The target is a polymerase beta nucleotidyltransferase domain-containing protein from Caldisericota, possibly just one domain of it.

Target sequence: MYKIVKDKIQRQKEYIEKAKVYIINLSKRIDIIEAFVIGSVSRGDFNDASDIDVVIIAKKLPKHPIERMKLLYENIPPLIEPKAYTEEEFQRLLKKQNPIAEETVKIGIKIYPTF

The binder is an antibody Fv, numbered sequentially along each chain.

Starting sequences: VH: EVQLQQSGPELVQPGASVKISCKTSGYNINILEMHWVKQSHGKSLEWIGGISPFNGVTSYKQSFKDKATLTVDKSSSTAYMELNSLTSEDSAVYYCATTPGNYWGQGTLVTVSA VL: DILLTQSPAILSVSPGERVSFSCRASQSVSISLHWFQQRINGSPRLLIEYYRSLASGIPSRFSGSGSGTDFTLTINSVESEDIADYYCQQSSGVPYTFGSGTKLEIK

Predicted complex (target, then binder):
Amino acid sequence: MYKIVKDKIQRQKEYIEKAKVYIINLSKRIDIIEAFVIGSVSRGDFNDASDIDVVIIAKKLPKHPIERMKLLYENIPPLIEPKAYTEEEFQRLLKKQNPIAEETVKIGIKIYPTF
Amino acid sequence: EVQLQQSGPELVQPGASVKISCKTSGYNINILEMHWVKQSHGKSLEWIGGISPFNGVTSYKQSFKDKATLTVDKSSSTAYMELNSLTSEDSAVYYCATTPGNYWGQGTLVTVSA
Amino acid sequence: DILLTQSPAILSVSPGERVSFSCRASQSVSISLHWFQQRINGSPRLLIEYYRSLASGIPSRFSGSGSGTDFTLTINSVESEDIADYYCQQSSGVPYTFGSGTKLEIK
């Protein structure tokens, strides 16, 4: 039991580090304001098949959804599920109490910027 | 759930050093950043710096780079801040706090007397 | 460093009144502006995170608004337990910074 809990904590760190690597590379192509890990990885109740949900807030993004997806999925590591919003889009989601936006600010693990 | 328990008050002489502890309890604490904040009597809060539990990377406000040293002992889930070369201007309450979750310790009073 | 300017330094209101606290940043902090309450002899307590999101366990009489450089904390009906100092804090850039605070007094 203790070893299983310790192994899961280590795996959570590995998943968060994978998300950080993805964001570092993406930040070379777009101007990221903030990025977060959310979902089961942030809560700690993930399994080996779980996605790594990443929320990105950026200054500018393609307006067309397909072009935005192409940008986010370029050279993407396995399991990463990116969701990107402009600052204005994310503020609108917060005003509407959108579940993804609320989860992001409440339990999101900030992975960009870091010190 | 998550709790931060700081070490007790310190009364020290000028020129001394002090090491304040901040013990954390709760699951998944190892993914939380630890931050330290100074509050002088009658003044606002001032961010001192932070430390990442993943790799021990630290960041300091420039005015504290030569004053404070932040460390973490993962085995005991305890964060530390050492303040060196104390002067009366270092007399304050010092807080530890985590992000995300914004859990705060109860504060540690440091009094530097002549 | 990002300067946060809070005004006024002291608000004095009667129970049940609506009160607003102002925080202005020297540059845009986007959504990364947070509000804290500190009662006498207490630790800071998060009220609002990311400019408008109510923290867990905080009464709905508290609300946040604004964006970029101008932010407002509002208590729509002040209660006696709200006597405290209120601080804004930004996490957009290092070093993180706090405003100078606004003291709320009840007449």

The site has two sides. The heavy chain meets the target's Q12–I16 helical patch, I109 and terminal F115. The light chain covers target F90, L94 and V105 and hydrogen-bonds to E34, E87 and E102. All structures and changes in binding are computed predictions, unconfirmed by measurement.

## Candidate 1

Heavy S52→R and S59→G, in CDR-H2, are predicted to impair binding. R52 gains packing on target F115 but brings positive charge near target K20, while G59 gives up most of serine's contact with F115. The pose shifts, possibly through charge repulsion, and the starting design remains the current lead.

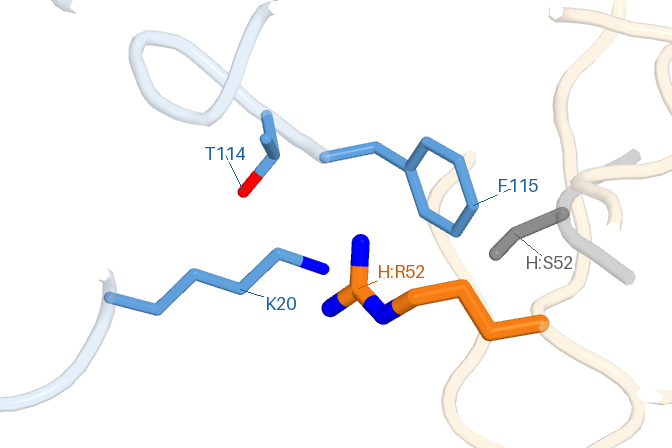
Heavy S52→R near target K20, T114 and F115, with the old side chain gray, the new one orange and target residues blue. Dashes in these pictures mark polar contacts in a single prediction; the text follows the consensus of the predictions, so the two can differ.

## Candidate 2

Heavy I31→N and H35→Y with light Y50→H and R52→Q are computed to be strongly unfavorable. The original residues pack on both sides of the site, including target I16, F115, V105 and L94. The variant cannot be placed reliably, so the cause is unresolved.

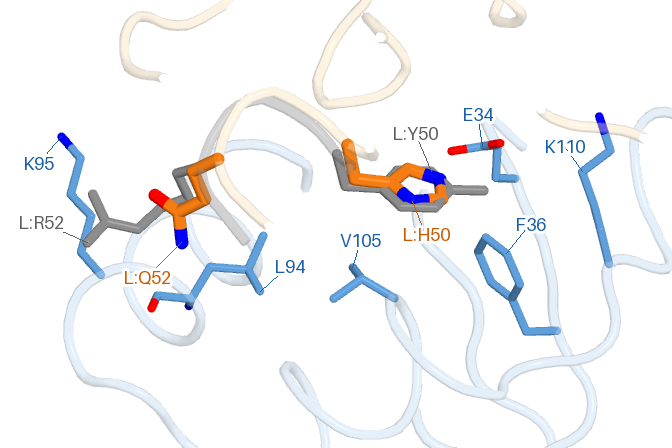
Light Y50→H and R52→Q with target F36, L94, K95 and V105.

## Candidate 3

Light S53→Y and L54→I, in CDR-L2, are predicted to impair binding severely. S53 hydrogen-bonds to target E102, whereas L54 only grazes target K106. Tyrosine may be too bulky here, but no dependable structure emerges to check this.

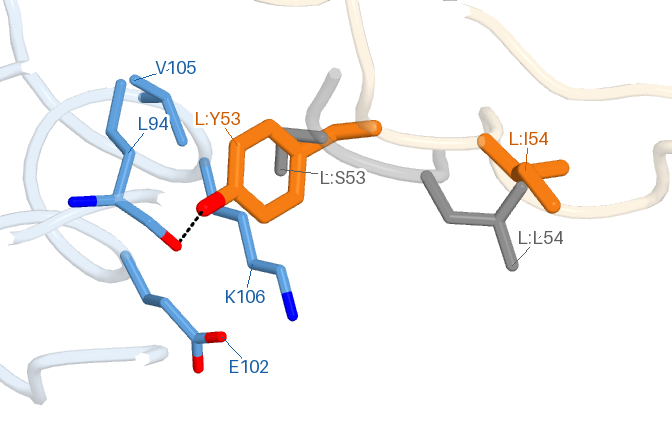
Light S53→Y and L54→I beside target E102, V105 and K106.

## Candidate 4

Heavy N30→E and N102→K are predicted to improve binding greatly. In CDR-H1, E30 packs on target I9, which asparagine only brushed. In CDR-H3, position 102 goes from no stable contact to a hydrogen bond with the backbone of target K106, plausibly through lysine's longer reach. Heavy L32 and F54 also gain packing. The pair's contributions are not separated, and both enter the current lead.

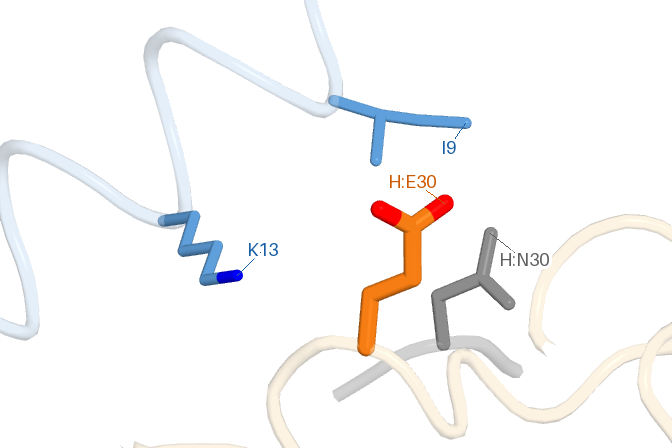
Heavy N30→E next to target I9 and K13.

## Candidate 5

Heavy I31→V with light I31→Y is predicted to be deleterious. The shorter valine keeps target K13 but loses Q12 and I16. Tyrosine retains target F90 and Q91, reaches I57 and hydrogen-bonds to E34, while light S32 and Y50 lose their own bonds to E34. Those losses may outweigh the ring's gains.

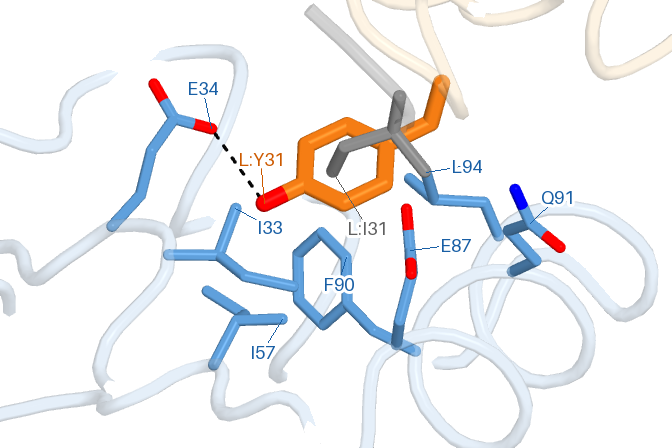
Light I31→Y among target E34, I57, F90 and Q91.

## Candidate 6

Heavy E33→K and light S91→Y are computed to be highly unfavorable. E33 packs on target F115, and the S91 backbone bonds to target K110. Charge reversal or added bulk could disturb this region, though the variant's placement is too uncertain to say.

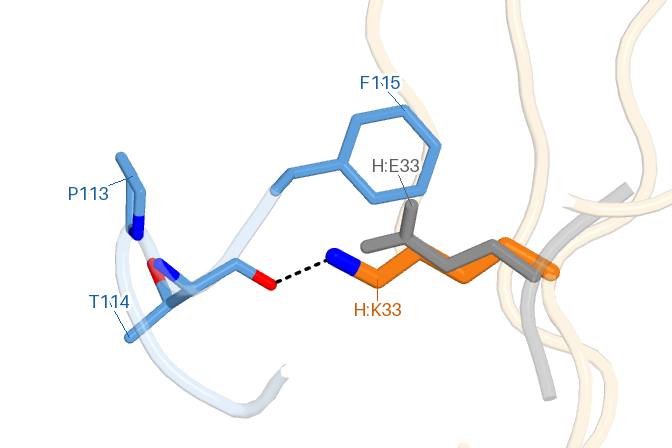
Heavy E33→K by target P113, T114 and F115.

## Candidate 7

Heavy I31→F, H35→Y and I51→T with light S32→D are predicted to be strongly deleterious, and give no trustworthy pose. Larger rings replace residues that pack on the target's Q12–I16 patch and F115. Aspartate replaces a serine bonded to target E34 and might repel that acid.

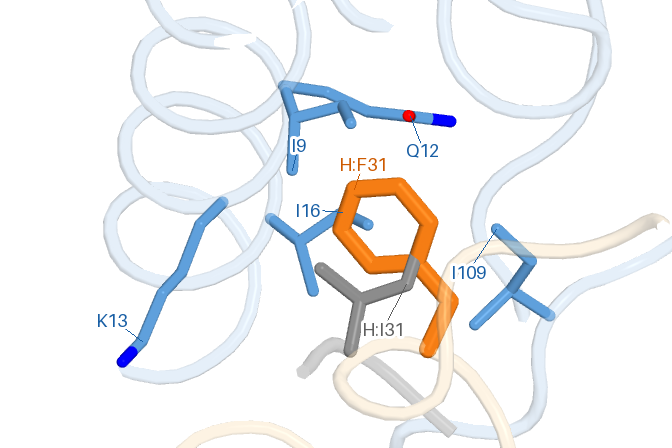
Heavy I31→F overlaid on the earlier design's pose, with target Q12, K13, I16 and I109.

## Candidate 8

Heavy P100→Q with light I31→Y, S32→R and S53→T is predicted to improve binding. In CDR-L1, Y31 extends isoleucine's packing on target F90 and Q91 to E87 and L94. R32 trades one hydrogen bond for salt bridges to both target E34 and E87, a natural match for this acidic pair.

T53 turns a glancing contact into a hydrogen bond with target E102 and packing on V105 and K106. Heavy position 100 has no persistent contact before or after. Tyrosine also appeared in candidate 5, so its value may depend on its partners. All four substitutions join the current lead.

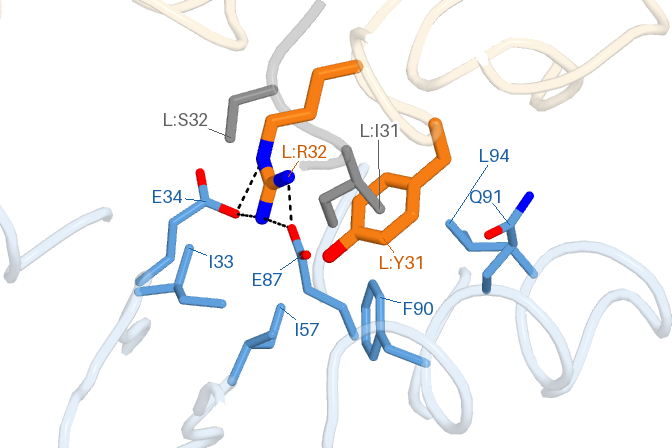
Light I31→Y and S32→R facing target E34, E87, F90, Q91 and L94.

## Candidate 9

Light Y31→H and T53→Q are computed to be unfavorable. Histidine's smaller ring keeps target F90, Q91 and L94 but loses E87. Glutamine retains only target V105, dropping E102 and K106. Thinner coverage at both positions may explain the decline.

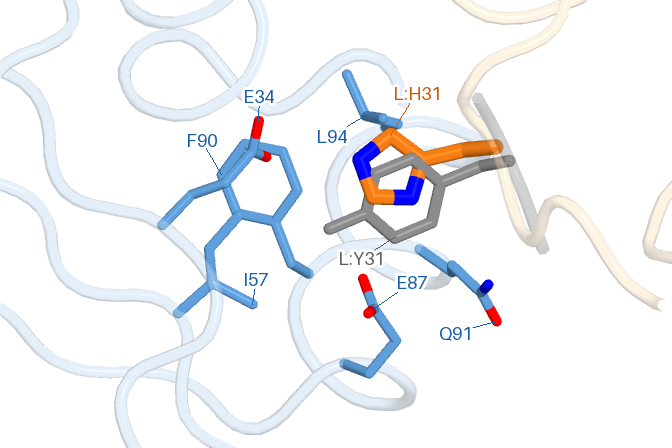
Light Y31→H against target E87, F90, Q91 and L94.

## Candidate 10

Heavy I31→R and light Y51→D are predicted to impair binding sharply. Arginine hydrogen-bonds to target Q12 and packs on I16 and I109, but aspartate abandons tyrosine's packing on target L94. Light R32 also loses its bridge to target E34. Replacing an aromatic ring with an acid beside leucine is a plausible cost.

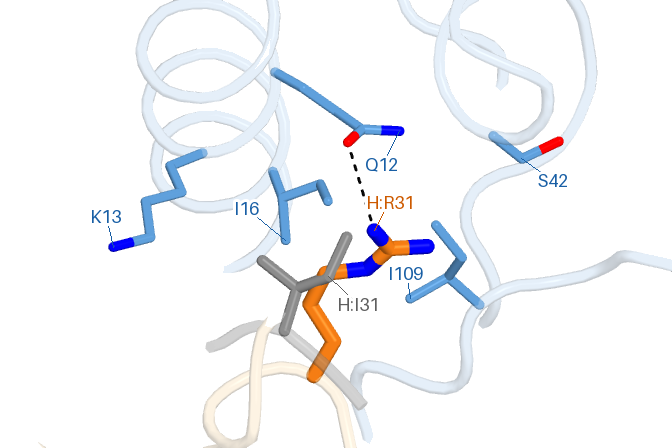
Heavy I31→R with target Q12, K13, I16 and I109.

## Candidate 11

Heavy G50→A and I51→F with light Y51→R and R52→S are predicted to be deleterious. A50 gains packing on target F115, while heavy F51 makes no lasting contact. Both light substitutions release target L94, and S52 also loses K95 and Q97. Extra packing around F115 apparently does not compensate.

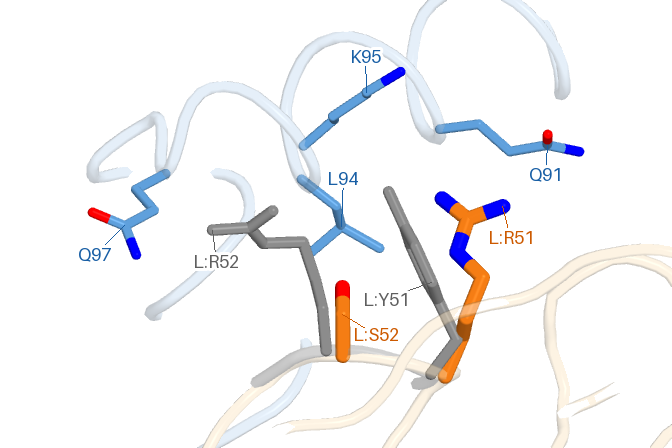
Light Y51→R and R52→S near target Q91, L94, K95 and Q97.

## Candidate 12

Heavy S52→G and S59→G are predicted to be neutral. Both positions largely let go of target F115, while light Y96 gains a hydrogen bond to target K110. The serines seem dispensable, which suggests that arginine was the burden in candidate 1, although the lead was different then.

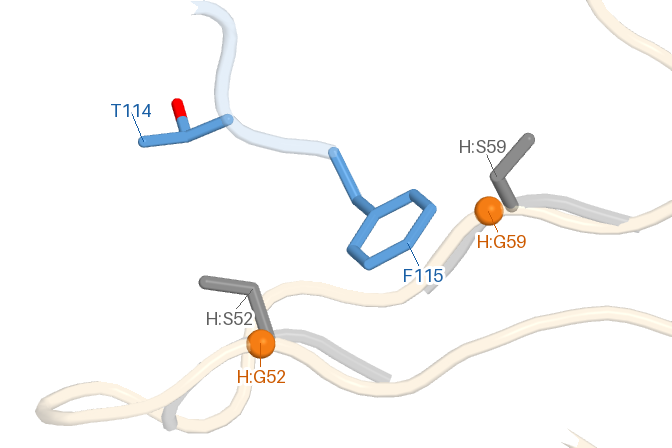
Heavy S52→G and S59→G beside target T114 and F115.

## Candidate 13

Heavy S52→D with light R52→A leaves predicted binding essentially unchanged. Aspartate packs on target F115 as serine did. Alanine loses arginine's contacts with target L94, K95 and Q97, but new hydrogen bonds from light S30 and Y51 may offset this. The current lead stays.

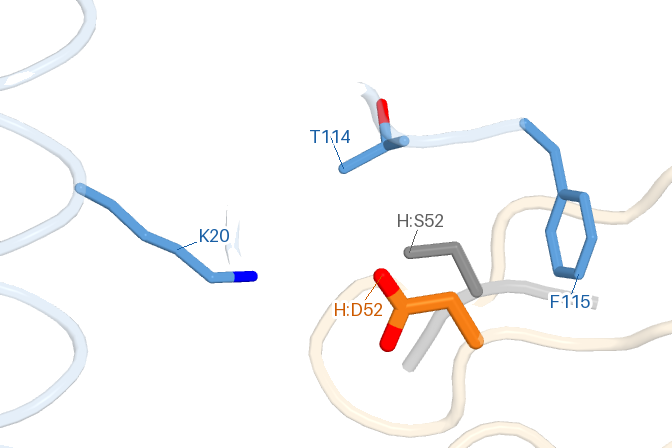
Heavy S52→D with target K20, T114 and F115.

## Candidate 14

Heavy E33→R and light R52→P are computed to be strongly unfavorable. The antibody adopts a different pose. R33 pairs with target D51 in place of glutamate's salt bridge to K110 and packing on F115, and P52 leaves target L94 for P99. As in candidate 6, a positive charge at heavy 33 may be poorly suited to the vicinity of target K110.

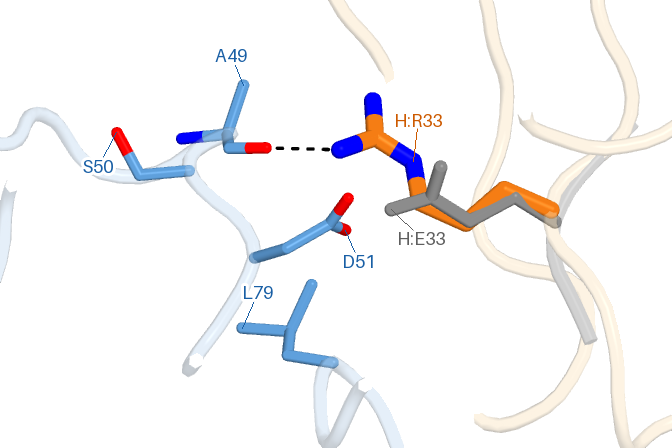
Heavy E33→R near target A49, S50, D51 and L79, with the old binder overlaid on the new pose.

## Candidate 15

Heavy V57→G and light R52→F are predicted to be beneficial. Heavy 57 is only marginally in touch with the target either way. Phenylalanine gives up target Q97 and a backbone hydrogen bond to L94 but still packs on L94 and K95, whose aliphatic portions suit a ring.

Neighboring light Y51 gains packing and a backbone hydrogen bond at target Q91, though light T53 loses its bond to E102. Removing positive charge beside target K95 may help, but alanine did that too without a net gain. Both substitutions pass into the current lead.

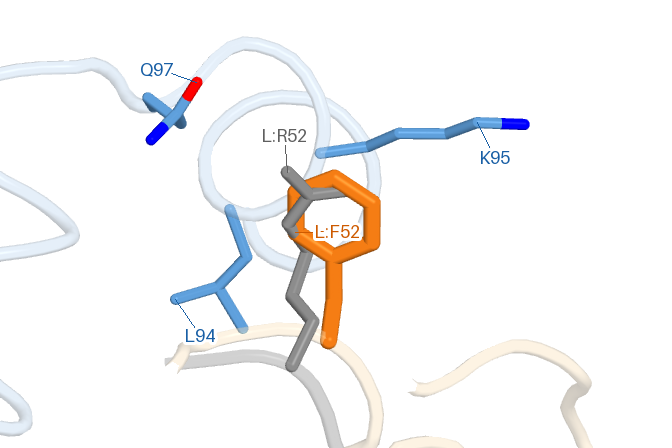
Light R52→F against target L94, K95 and Q97.

## Candidate 16

Heavy S52→D and G56→D are predicted to be neutral and are not kept. D52 preserves packing on target F115, and position 56 stays clear of the target. Neither acid finds a charged partner, consistent with the lack of change.

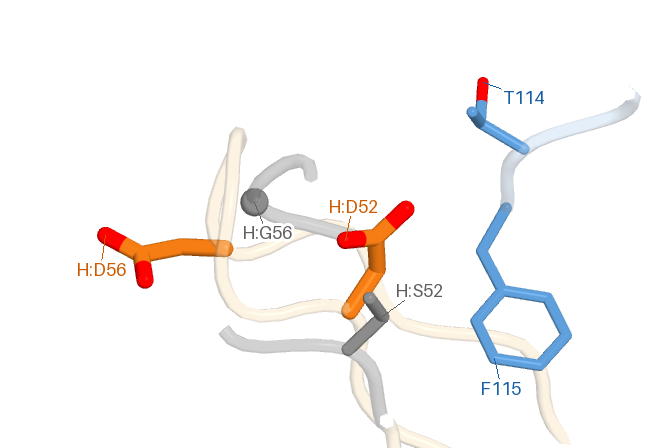
Heavy S52→D and G56→D near target T114 and F115.

## Candidate 17

Heavy E33→D, G50→A and I51→T with light Y31→N are predicted to impair binding substantially. D33 still packs on target F115, while heavy 50 and 51 lose only faint contacts. The small, polar N31 surrenders tyrosine's broad packing from target E87 to L94, and light Y51 loosens too. This is the likeliest source of the loss.

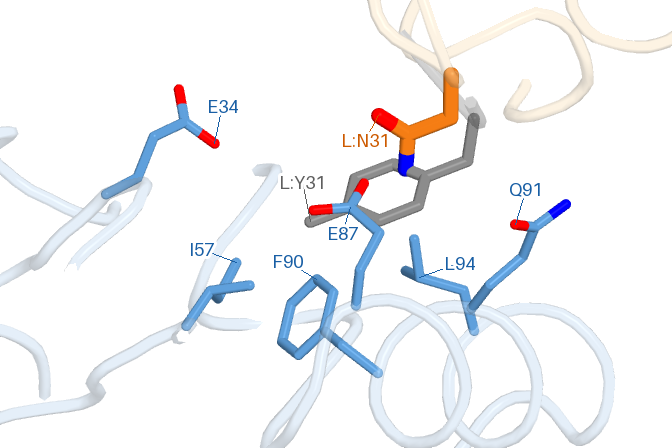
Light Y31→N with target E87, F90, Q91 and L94.

## Candidate 18

Heavy E33→Q, S52→W and T58→Y with light Y31→M are computed to be highly unfavorable. Q33 keeps target F115, Y58 only skims it, and W52 spreads onto target K110, I111 and T114. Methionine holds target F90 and Q91 but loses E87 and L94, and light Y51 again releases L94. A flexible chain may be a poor replacement for the ring, though the heavy substitutions could share the cost.

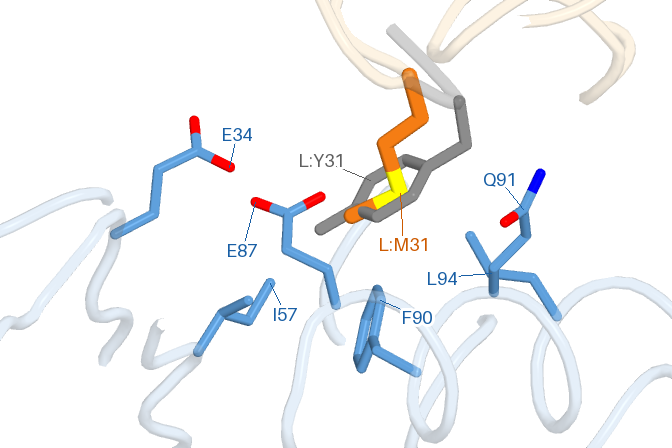
Light Y31→M among target E87, F90, Q91 and L94.

## What the target favors

Candidate 15 is the best design, predicted to bind far better than the start. It carries heavy N30→E, V57→G, P100→Q and N102→K, and light I31→Y, S32→R, R52→F and S53→T.

Final sequences: VH: EVQLQQSGPELVQPGASVKISCKTSGYNIEILEMHWVKQSHGKSLEWIGGISPFNGGTSYKQSFKDKATLTVDKSSSTAYMELNSLTSEDSAVYYCATTQGKYWGQGTLVTVSA VL: DILLTQSPAILSVSPGERVSFSCRASQSVSYRLHWFQQRINGSPRLLIEYYFTLASGIPSRFSGSGSGTDFTLTINSVESEDIADYYCQQSSGVPYTFGSGTKLEIK

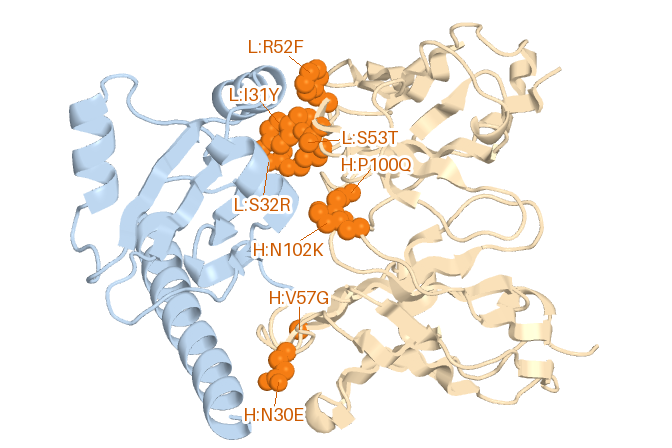
The final complex, with the target pale blue, the binder pale orange and side chains that differ from the start as orange spheres.

On the light chain, the predictions favor aromatic cover of the target's F90–K95 stretch by Y31, Y51 and F52. They also favor arginine at 32, between target E34 and E87, and a compact residue such as threonine at 53, against V105.

On the heavy chain, they favor E30 opposite target K13, hydrophobic I31 and F54 around I16, and K102 reaching the backbone near V105 and K106. Heavy E33 and H35 flank target F115, while nearby 52 tolerates glycine, serine or aspartate.

Because substitutions came in groups, individual preferences remain inferences. The predictions argue against positive charge at heavy 33, large side chains at heavy 52 or light 53, and replacing heavy I31 or either light tyrosine at 31 and 51.